Researcher: What surface of the target does the binder cover?

Modeller: A charged stretch of strand and loop on a cyclic nucleotide-binding domain-containing protein from unclassified Zetaproteobacteria. The structures and binding changes I describe are all computed, and no measurement confirms them.

Researcher: The target sequence is MNKTEGPKTAHSNLTAFVASVAANPLFMRFRSLGIGSELSVSDAMVLFSCFEEERFRKGEEIYNAGANSARNVYMILEGSVSVRDESGNFYSTLRAGDVFGLFSFLDERPHSVTVTAQEELTVLSLSRAYFDVITLEDPLLGNRLLHFMFRLLSHMSLKLESEYAALRDYARSFHL

The starting binder, a nanobody numbered sequentially along its chain, is EVQLVESGGGLVQAGGSLRLSCVASGIDISNQKMAWYRQPPGNERDWVATIKGGATNYADSVKGRFTVSRDNAKNTLYLQMNSLEPEDTATYYCWDYEAEIWGQGTLVTVSS

Here is the predicted structure of the unmutated complex.
């Protein structure tokens, strides 16, 4: 044997990892929100373990319009953010269960908005760089992550369609 | 016991520079997300800059003038402040997101 990885140590580390995720309060929060509530425990655990917890304090900017910062996707678990356009005009508020940063993560485009924490904020984040490492080293996991990202995009698109329909109906009520 | 101790504040003329230090004890900050905040007289604490790993982010009001950095060997967070303006007058605090603690603060006064 030229090199040993210690099979018992590897098995013990995997068991401890699974127990750590299952005991994590943020895992339960993730499973209670949006798409997380539609996942099997096994799928949720695998996907959750690919993300990193990150906290922001009130007034902290996550990223700025036009910046070429690190391309992360963020899922809000607790708190809220304000979204402003390049001119600084308020655009939207995002809350627990909402996702941001997905377009720059997928398409490598500059951020079109500025995102600022409105209150204490807890998110799950995944960098594009780490995602690319996953897809190279574990293509099956990478495919599952990509499918998950596609489902996130689908939910965002449906929300936007619903908001557009509501605005259109409101404008019609004023004969605009 | 976890402590953060800021230092390096003082009186400086507009256009000048200062370097603030935040020495951590009882915790290893090398992988921690950390931030600088400032509290102008009579105001709330405002976010200034954040460092996480090698990534940094800055408030618009200080971008291009301030630089946050970390020396892991000294367990110290730094804020290099250049082109100081009277509006930069404040007590500066460091914050550790994991330990959820502030330092005692260091006063910076920028005179015109």
């Amino acid at each position: 044997m030229n090199k040993t990885e210690g099979p018992k140590t590897a098995h013990s580390n995997l068991t401890a990892f699974v127990a750590s995720v299952a005991a994590n309060p943020l895992f339960m929060r993730f499973r209670s929100l949006g798409i997380g509530s539609e996942l099997s425990v096994s799928d949720a655990m695998v996907l959750f373990s690919c993300f990193e917890e990150e906290r922001f304090r009130k007034g902290e900017e996550i990223y700025n319009a036009g910046a070429n910062s690190a391309r992360n996707v963020y899922m809000i678990l607790e708190g809220s953010v304000s979204v402003r356009d390049e001119s600084g005009n308020f655009y939207s508020t995002l809350r627990a269960g909402d996702v941001f940063g997905l377009f720059s993560f997928l398409d490598e485009r500059p951020h079109s908005v500025t995102v600022t924490a409105q209150e204490e904020l807890t998110v799950l984040s995944l960098s594009r760089a780490y995602f690319d490492v996953i897809t190279l080293e574990d293509p099956l996991l990478g495919n599952r992550l990509l499918h998950f990202m596609f489902r996130l995009l689908s939910h965002m698109s449906l929300k936007l369609e619903s908001e557009y329909a509501a605005l259109r109906d409101y404008a019609r009520s004023f004969h605009l | 016991e976890v402590q953060l101790v800021e230092s390096g504040g003082g009186l400086v003329q507009a256009g000048g520079s200062l370097r603030l230090s935040c020495v951590a004890s009882g915790i290893d900050i090398s992988n921690q997300k950390m931030a600088w905040y400032r509290q102008p007289p009579g105001n709330e604490r405002d976010w200034v800059a954040t460092i996480k790993g090698g990534a940094t982010n800055y408030a618009d009001s200080v971008k291009g003038r301030f630089t946050v950095s970390r020396d892991n060997a000294k367990n110290t967070l730094y804020l290099q402040m250049n082109s100081l303006e009277p509006e930069d007058t404040a007590t500066y605090y460091c914050w550790d997101y994991e330990a959820e603690i502030w330092g005692q603060g260091t006063l910076v006064t920028v005179s015109s």

Each design is compared with the parent, the best so far. How do serine in place of the binder's Tyr58 and histidine in place of Tyr97 look for binding?

Modeller: Poor; predicted binding deteriorates. Position 58, in CDR2, only grazes the target either way. In CDR3, Tyr97 lies against the target's Arg55, Phe56 and Arg57 and hydrogen-bonds to Glu60. The smaller histidine keeps only that bond. Lost packing may be the cost, though the two changes aren't separated.

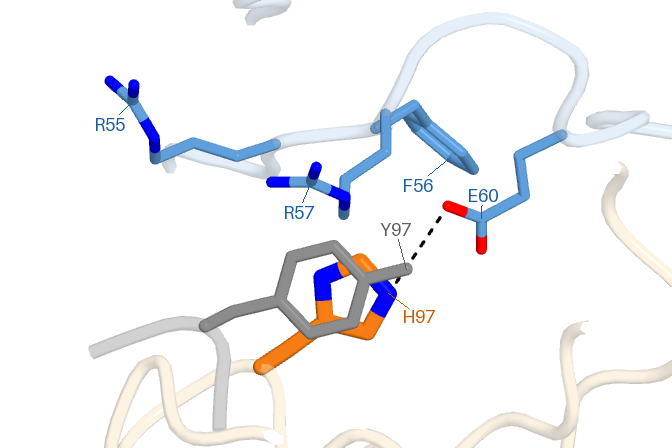
Histidine in place of Tyr97 near target Arg55, Phe56, Arg57 and Glu60, with the old side chain gray, the new orange and the target blue. Dashes in these pictures mark polar contacts in a single prediction; the discussion ignores those that don't recur across predictions.

Researcher: What would you expect histidine in place of Lys52, in CDR2, to do to binding?

Modeller: Probably weaken it greatly. Lys52 forms salt bridges with the target's Glu52 and Glu54, and the variant has no reliable docked position. Histidine, shorter and mostly neutral, presumably cannot serve that acidic pair.

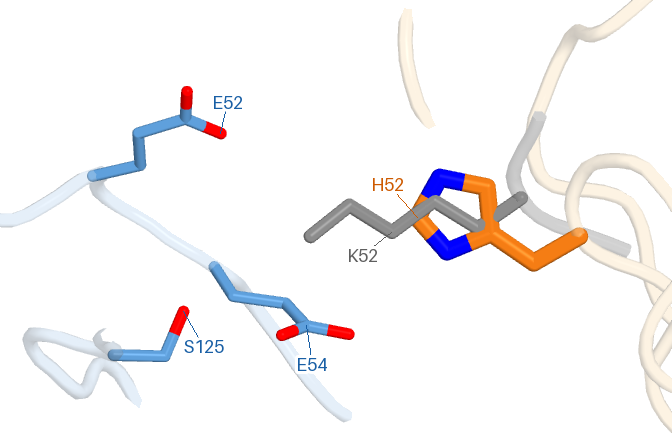
Histidine in place of Lys52, with target Glu52, Glu54 and Ser125.

Researcher: With isoleucine in place of Thr50, in CDR2, and lysine in place of Tyr97, is binding stronger or weaker?

Modeller: Much weaker, by prediction, with no convincing complex. Both original residues hydrogen-bond to the target's Glu60. Isoleucine cannot, and lysine brings positive charge near two target arginines, so either could be responsible.

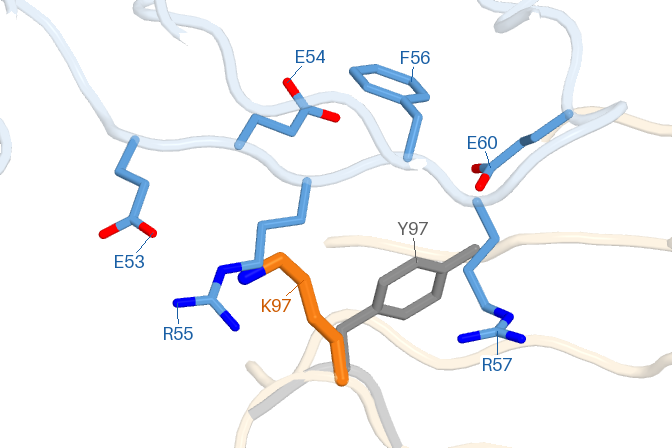
Lysine in place of Tyr97, laid onto the parent's pose, with target Glu53 through Arg57 and Glu60.

Researcher: Is binding better with phenylalanine in place of Asn31, in CDR1?

Modeller: Not better; it is predicted to be about equal. Neither residue makes steady contact with the target, though Tyr97 loses its packing against the target's Arg57. The parent stays.

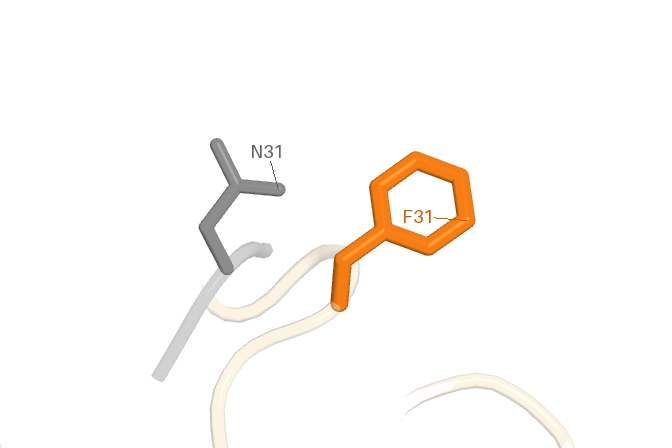
Phenylalanine in place of Asn31, with no target residue close enough to draw.

Researcher: Would tryptophan in place of Tyr58 and leucine in place of Trp95 be worth keeping?

Modeller: No, modelled binding declines. Position 58 still just brushes the target's Glu61. In CDR3, leucine rests against the target's Arg57 as Trp95 does, but framework Tyr37 loses contact with that arginine. Its surroundings may fit less well, though neither change is isolated.

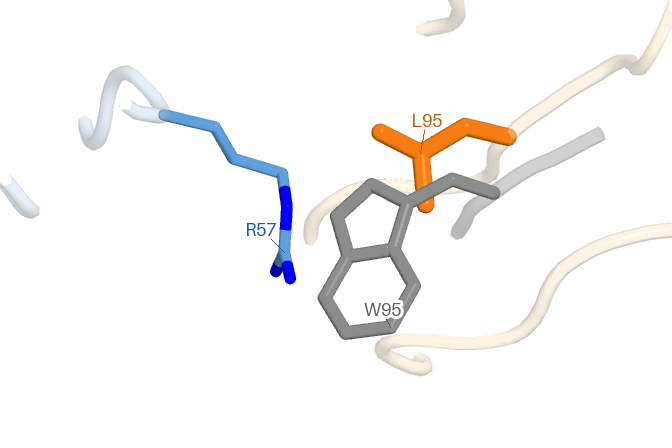
Leucine in place of Trp95, beside target Arg57.

Researcher: How do threonine in place of Lys33, in CDR1, and isoleucine in place of Tyr97 look?

Modeller: Very poor; predicted binding falls sharply, and no trustworthy pose remains. Lys33 pairs with the target's Glu54 and Glu60 and hydrogen-bonds to the Arg55 backbone. Threonine lacks its charge and reach, while isoleucine lacks tyrosine's ring and hydroxyl. Both losses could matter.

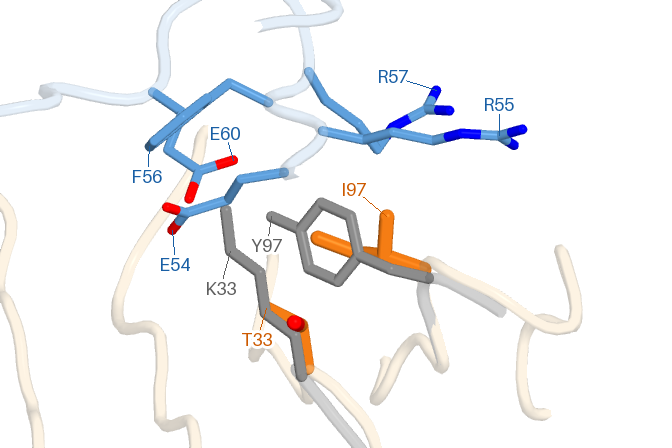
Isoleucine in place of Tyr97 and threonine in place of Lys33, laid onto the parent's pose, with target Glu54 through Arg57 and Glu60.

Researcher: What should arginine in place of Thr50 and alanine in place of Tyr58 do to binding?

Modeller: Probably strengthen it, so this design becomes the parent. Where threonine offers one hydrogen bond to the target's Glu60, arginine forms a salt bridge, bonds to the backbone of Glu61 and Ile62, and leans on Phe56. Ala58 remains peripheral. The binder's Tyr37, Asn57 and Asp60 gain hydrogen bonds, while Lys33 loses its Glu60 bridge and Tyr97 some packing. Arginine's reach and charge look helpful, but alanine may contribute.

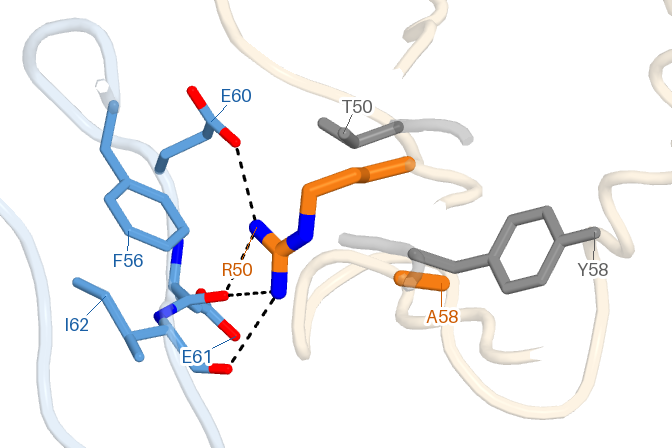
Arginine in place of Thr50 and alanine in place of Tyr58, with target Phe56, Glu60, Glu61 and Ile62.

Researcher: Stronger or weaker with asparagine in place of Trp95 and aspartate in place of Glu100, both in CDR3?

Modeller: Stronger, as modelled, and both carry forward. Asparagine hydrogen-bonds to the target's Arg57, where tryptophan only packs. Glu100 pairs with the target's Arg55, whereas the shorter aspartate pairs with Arg57. Polar partners seem to suit that arginine, though the credit can't be divided.

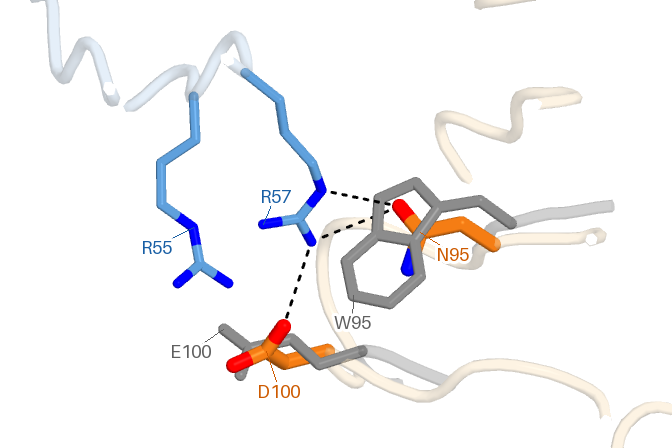
Aspartate in place of Glu100 and asparagine in place of Trp95, with target Arg55 and Arg57.

Researcher: Is binding better with histidine in place of Gln32, in CDR1?

Modeller: Better, yes, in the prediction, and it joins the parent. Neither residue touches the target consistently, so contacts don't explain the gain.

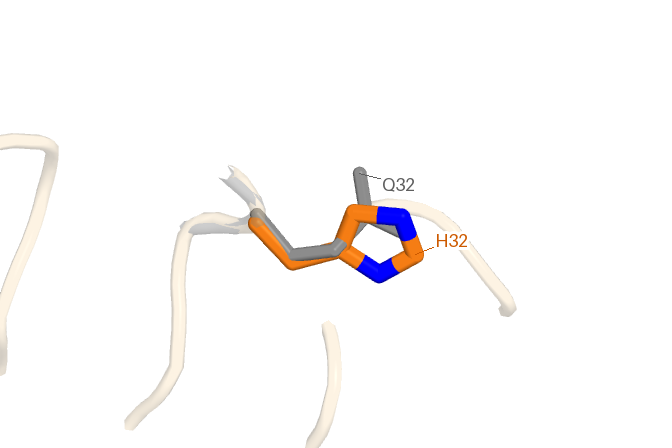
Histidine in place of Gln32, with no target residue close enough to draw.

Researcher: Would threonine in place of Arg50 and glutamate in place of Asp100 be worth adopting?

Modeller: No, predicted binding declines with these reversions. Threonine keeps just a hydrogen bond to the target's Glu60. In this parent Asp100 bridges both Arg55 and Arg57 of the target, while glutamate reaches only Arg55. Framework Glu44 also loses its salt bridge to target Lys58, and framework Asp60 its backbone bond to target Glu61. The thinner polar network probably explains the drop.

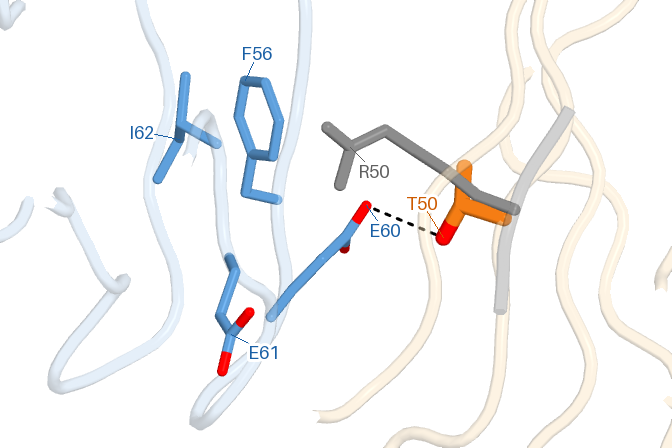
Threonine in place of Arg50, with target Phe56, Glu60, Glu61 and Ile62.

Researcher: How do histidine in place of Arg50 and lysine in place of Tyr97 look?

Modeller: Very poor; computed binding drops steeply, with no dependable pose. Both original residues hold the target's Glu60, and Tyr97 also bonds to Arg55 through its backbone. Histidine lacks arginine's reach and lysine lacks tyrosine's flat ring, so either may be at fault.

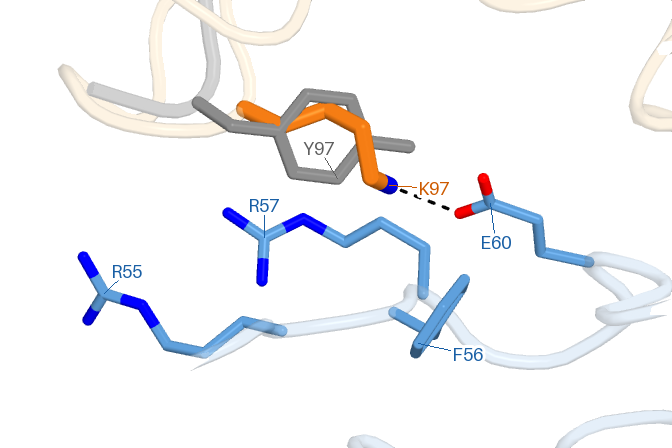
Lysine in place of Tyr97, with target Arg55, Phe56, Arg57 and Glu60.

Researcher: What do you expect from asparagine in place of Arg50?

Modeller: Probably weaker binding. Asparagine hydrogen-bonds to the target's Glu60 but gives up the salt bridge and the bonds to the Glu61 and Ile62 backbone. The binder's Glu44 and Asp60 again lose their contacts. This single change suggests that arginine's length and charge matter in themselves.

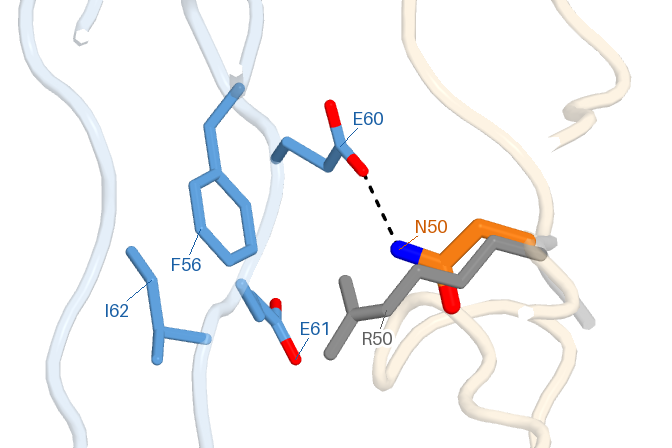
Asparagine in place of Arg50, with target Phe56, Glu60, Glu61 and Ile62.

Researcher: Stronger or weaker with glutamine in place of Tyr97?

Modeller: Far weaker, by prediction. Glutamine bonds to the target's Arg55 backbone, but loses the packing against Arg55, Arg57 and Glu60 and the hydrogen bond to Glu60. The binder's Lys33, Tyr37 and Glu44 each lose a polar contact too. Tyrosine apparently braces the surrounding interface.

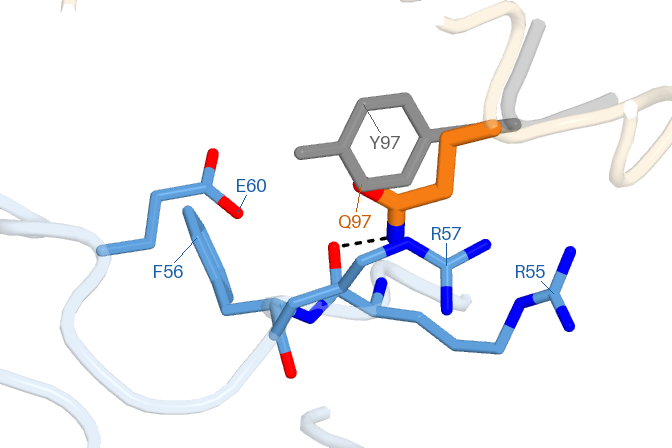
Glutamine in place of Tyr97, with target Arg55, Phe56, Arg57 and Glu60.

Researcher: Is binding better with serine in place of Asn95 and histidine in place of Asp100?

Modeller: No, it is predicted to be much worse. Serine keeps the hydrogen bond to the target's Arg57 but not the packing. Histidine forfeits both of aspartate's salt bridges and scarcely reaches Arg55. The binder's Tyr37 and Glu44 also lose bonds. I suspect the missing negative charge, though serine may share the blame.

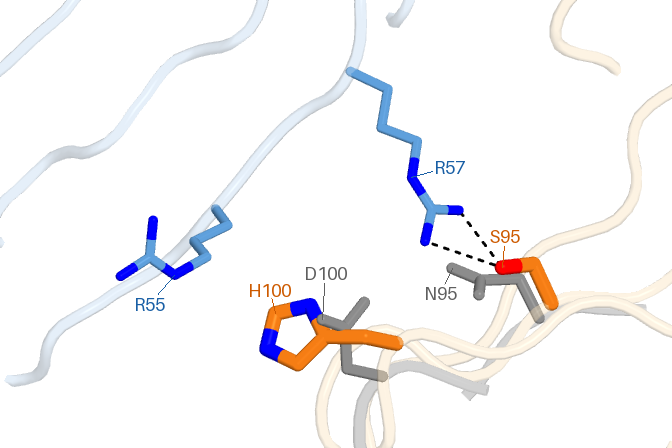
Serine in place of Asn95 and histidine in place of Asp100, with target Arg55 and Arg57.

Researcher: Would leucine in place of Arg50 be worth keeping?

Modeller: No, modelled binding declines sharply, and the binder finds no credible position. Leucine's side chain cannot bond to the target's Glu60 or the neighbouring backbone. Threonine and asparagine at least offer a hydrogen bond, which may be why they retain a pose.

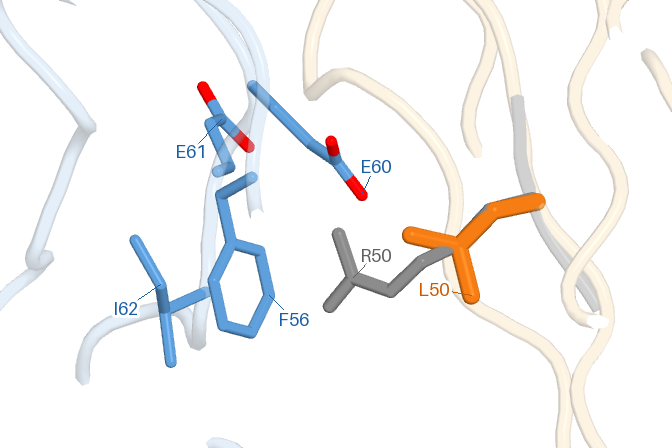
Leucine in place of Arg50, with target Phe56, Glu60, Glu61 and Ile62.

Researcher: Which design is best overall?

Modeller: The one carrying His32, Arg50, Ala58, Asn95 and Asp100. It is predicted to bind far better than the start, with moderate confidence in its interface. Its sequence is EVQLVESGGGLVQAGGSLRLSCVASGIDISNHKMAWYRQPPGNERDWVARIKGGATNAADSVKGRFTVSRDNAKNTLYLQMNSLEPEDTATYYCNDYEADIWGQGTLVTVSS

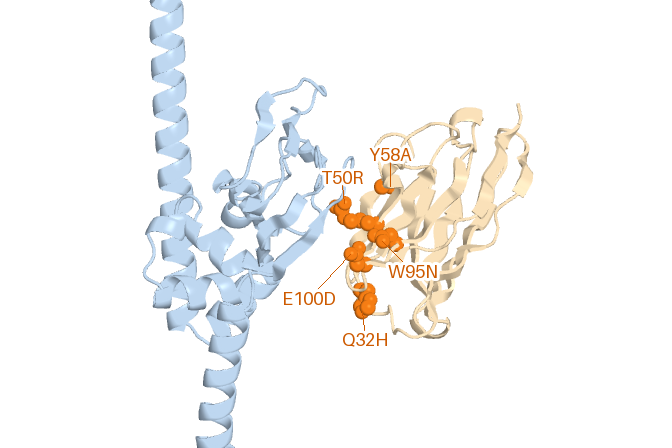
The final complex, with the target pale blue, the binder pale orange and side chains that differ from the start as orange spheres.

Researcher: So what does this target want from a binder?

Modeller: The predictions favor matching its charges patch by patch. Its Glu52, Glu54 and Glu60 suit long, positive side chains: the binder's Lys33, Lys52 and Arg50, the last also gripping target backbone. Its Arg55 and Arg57 suit the acidic Asp100 alongside the polar Asn95, with framework Tyr37 and Trp102 flanking Arg57. Between the patches, Tyr97 supplies both a ring and a hydrogen bond. The predictions argue against replacing that tyrosine, putting a short or greasy residue at binder position 50, or removing the charges at 33, 52 and 100, although 33 and 100 lose theirs only in paired changes.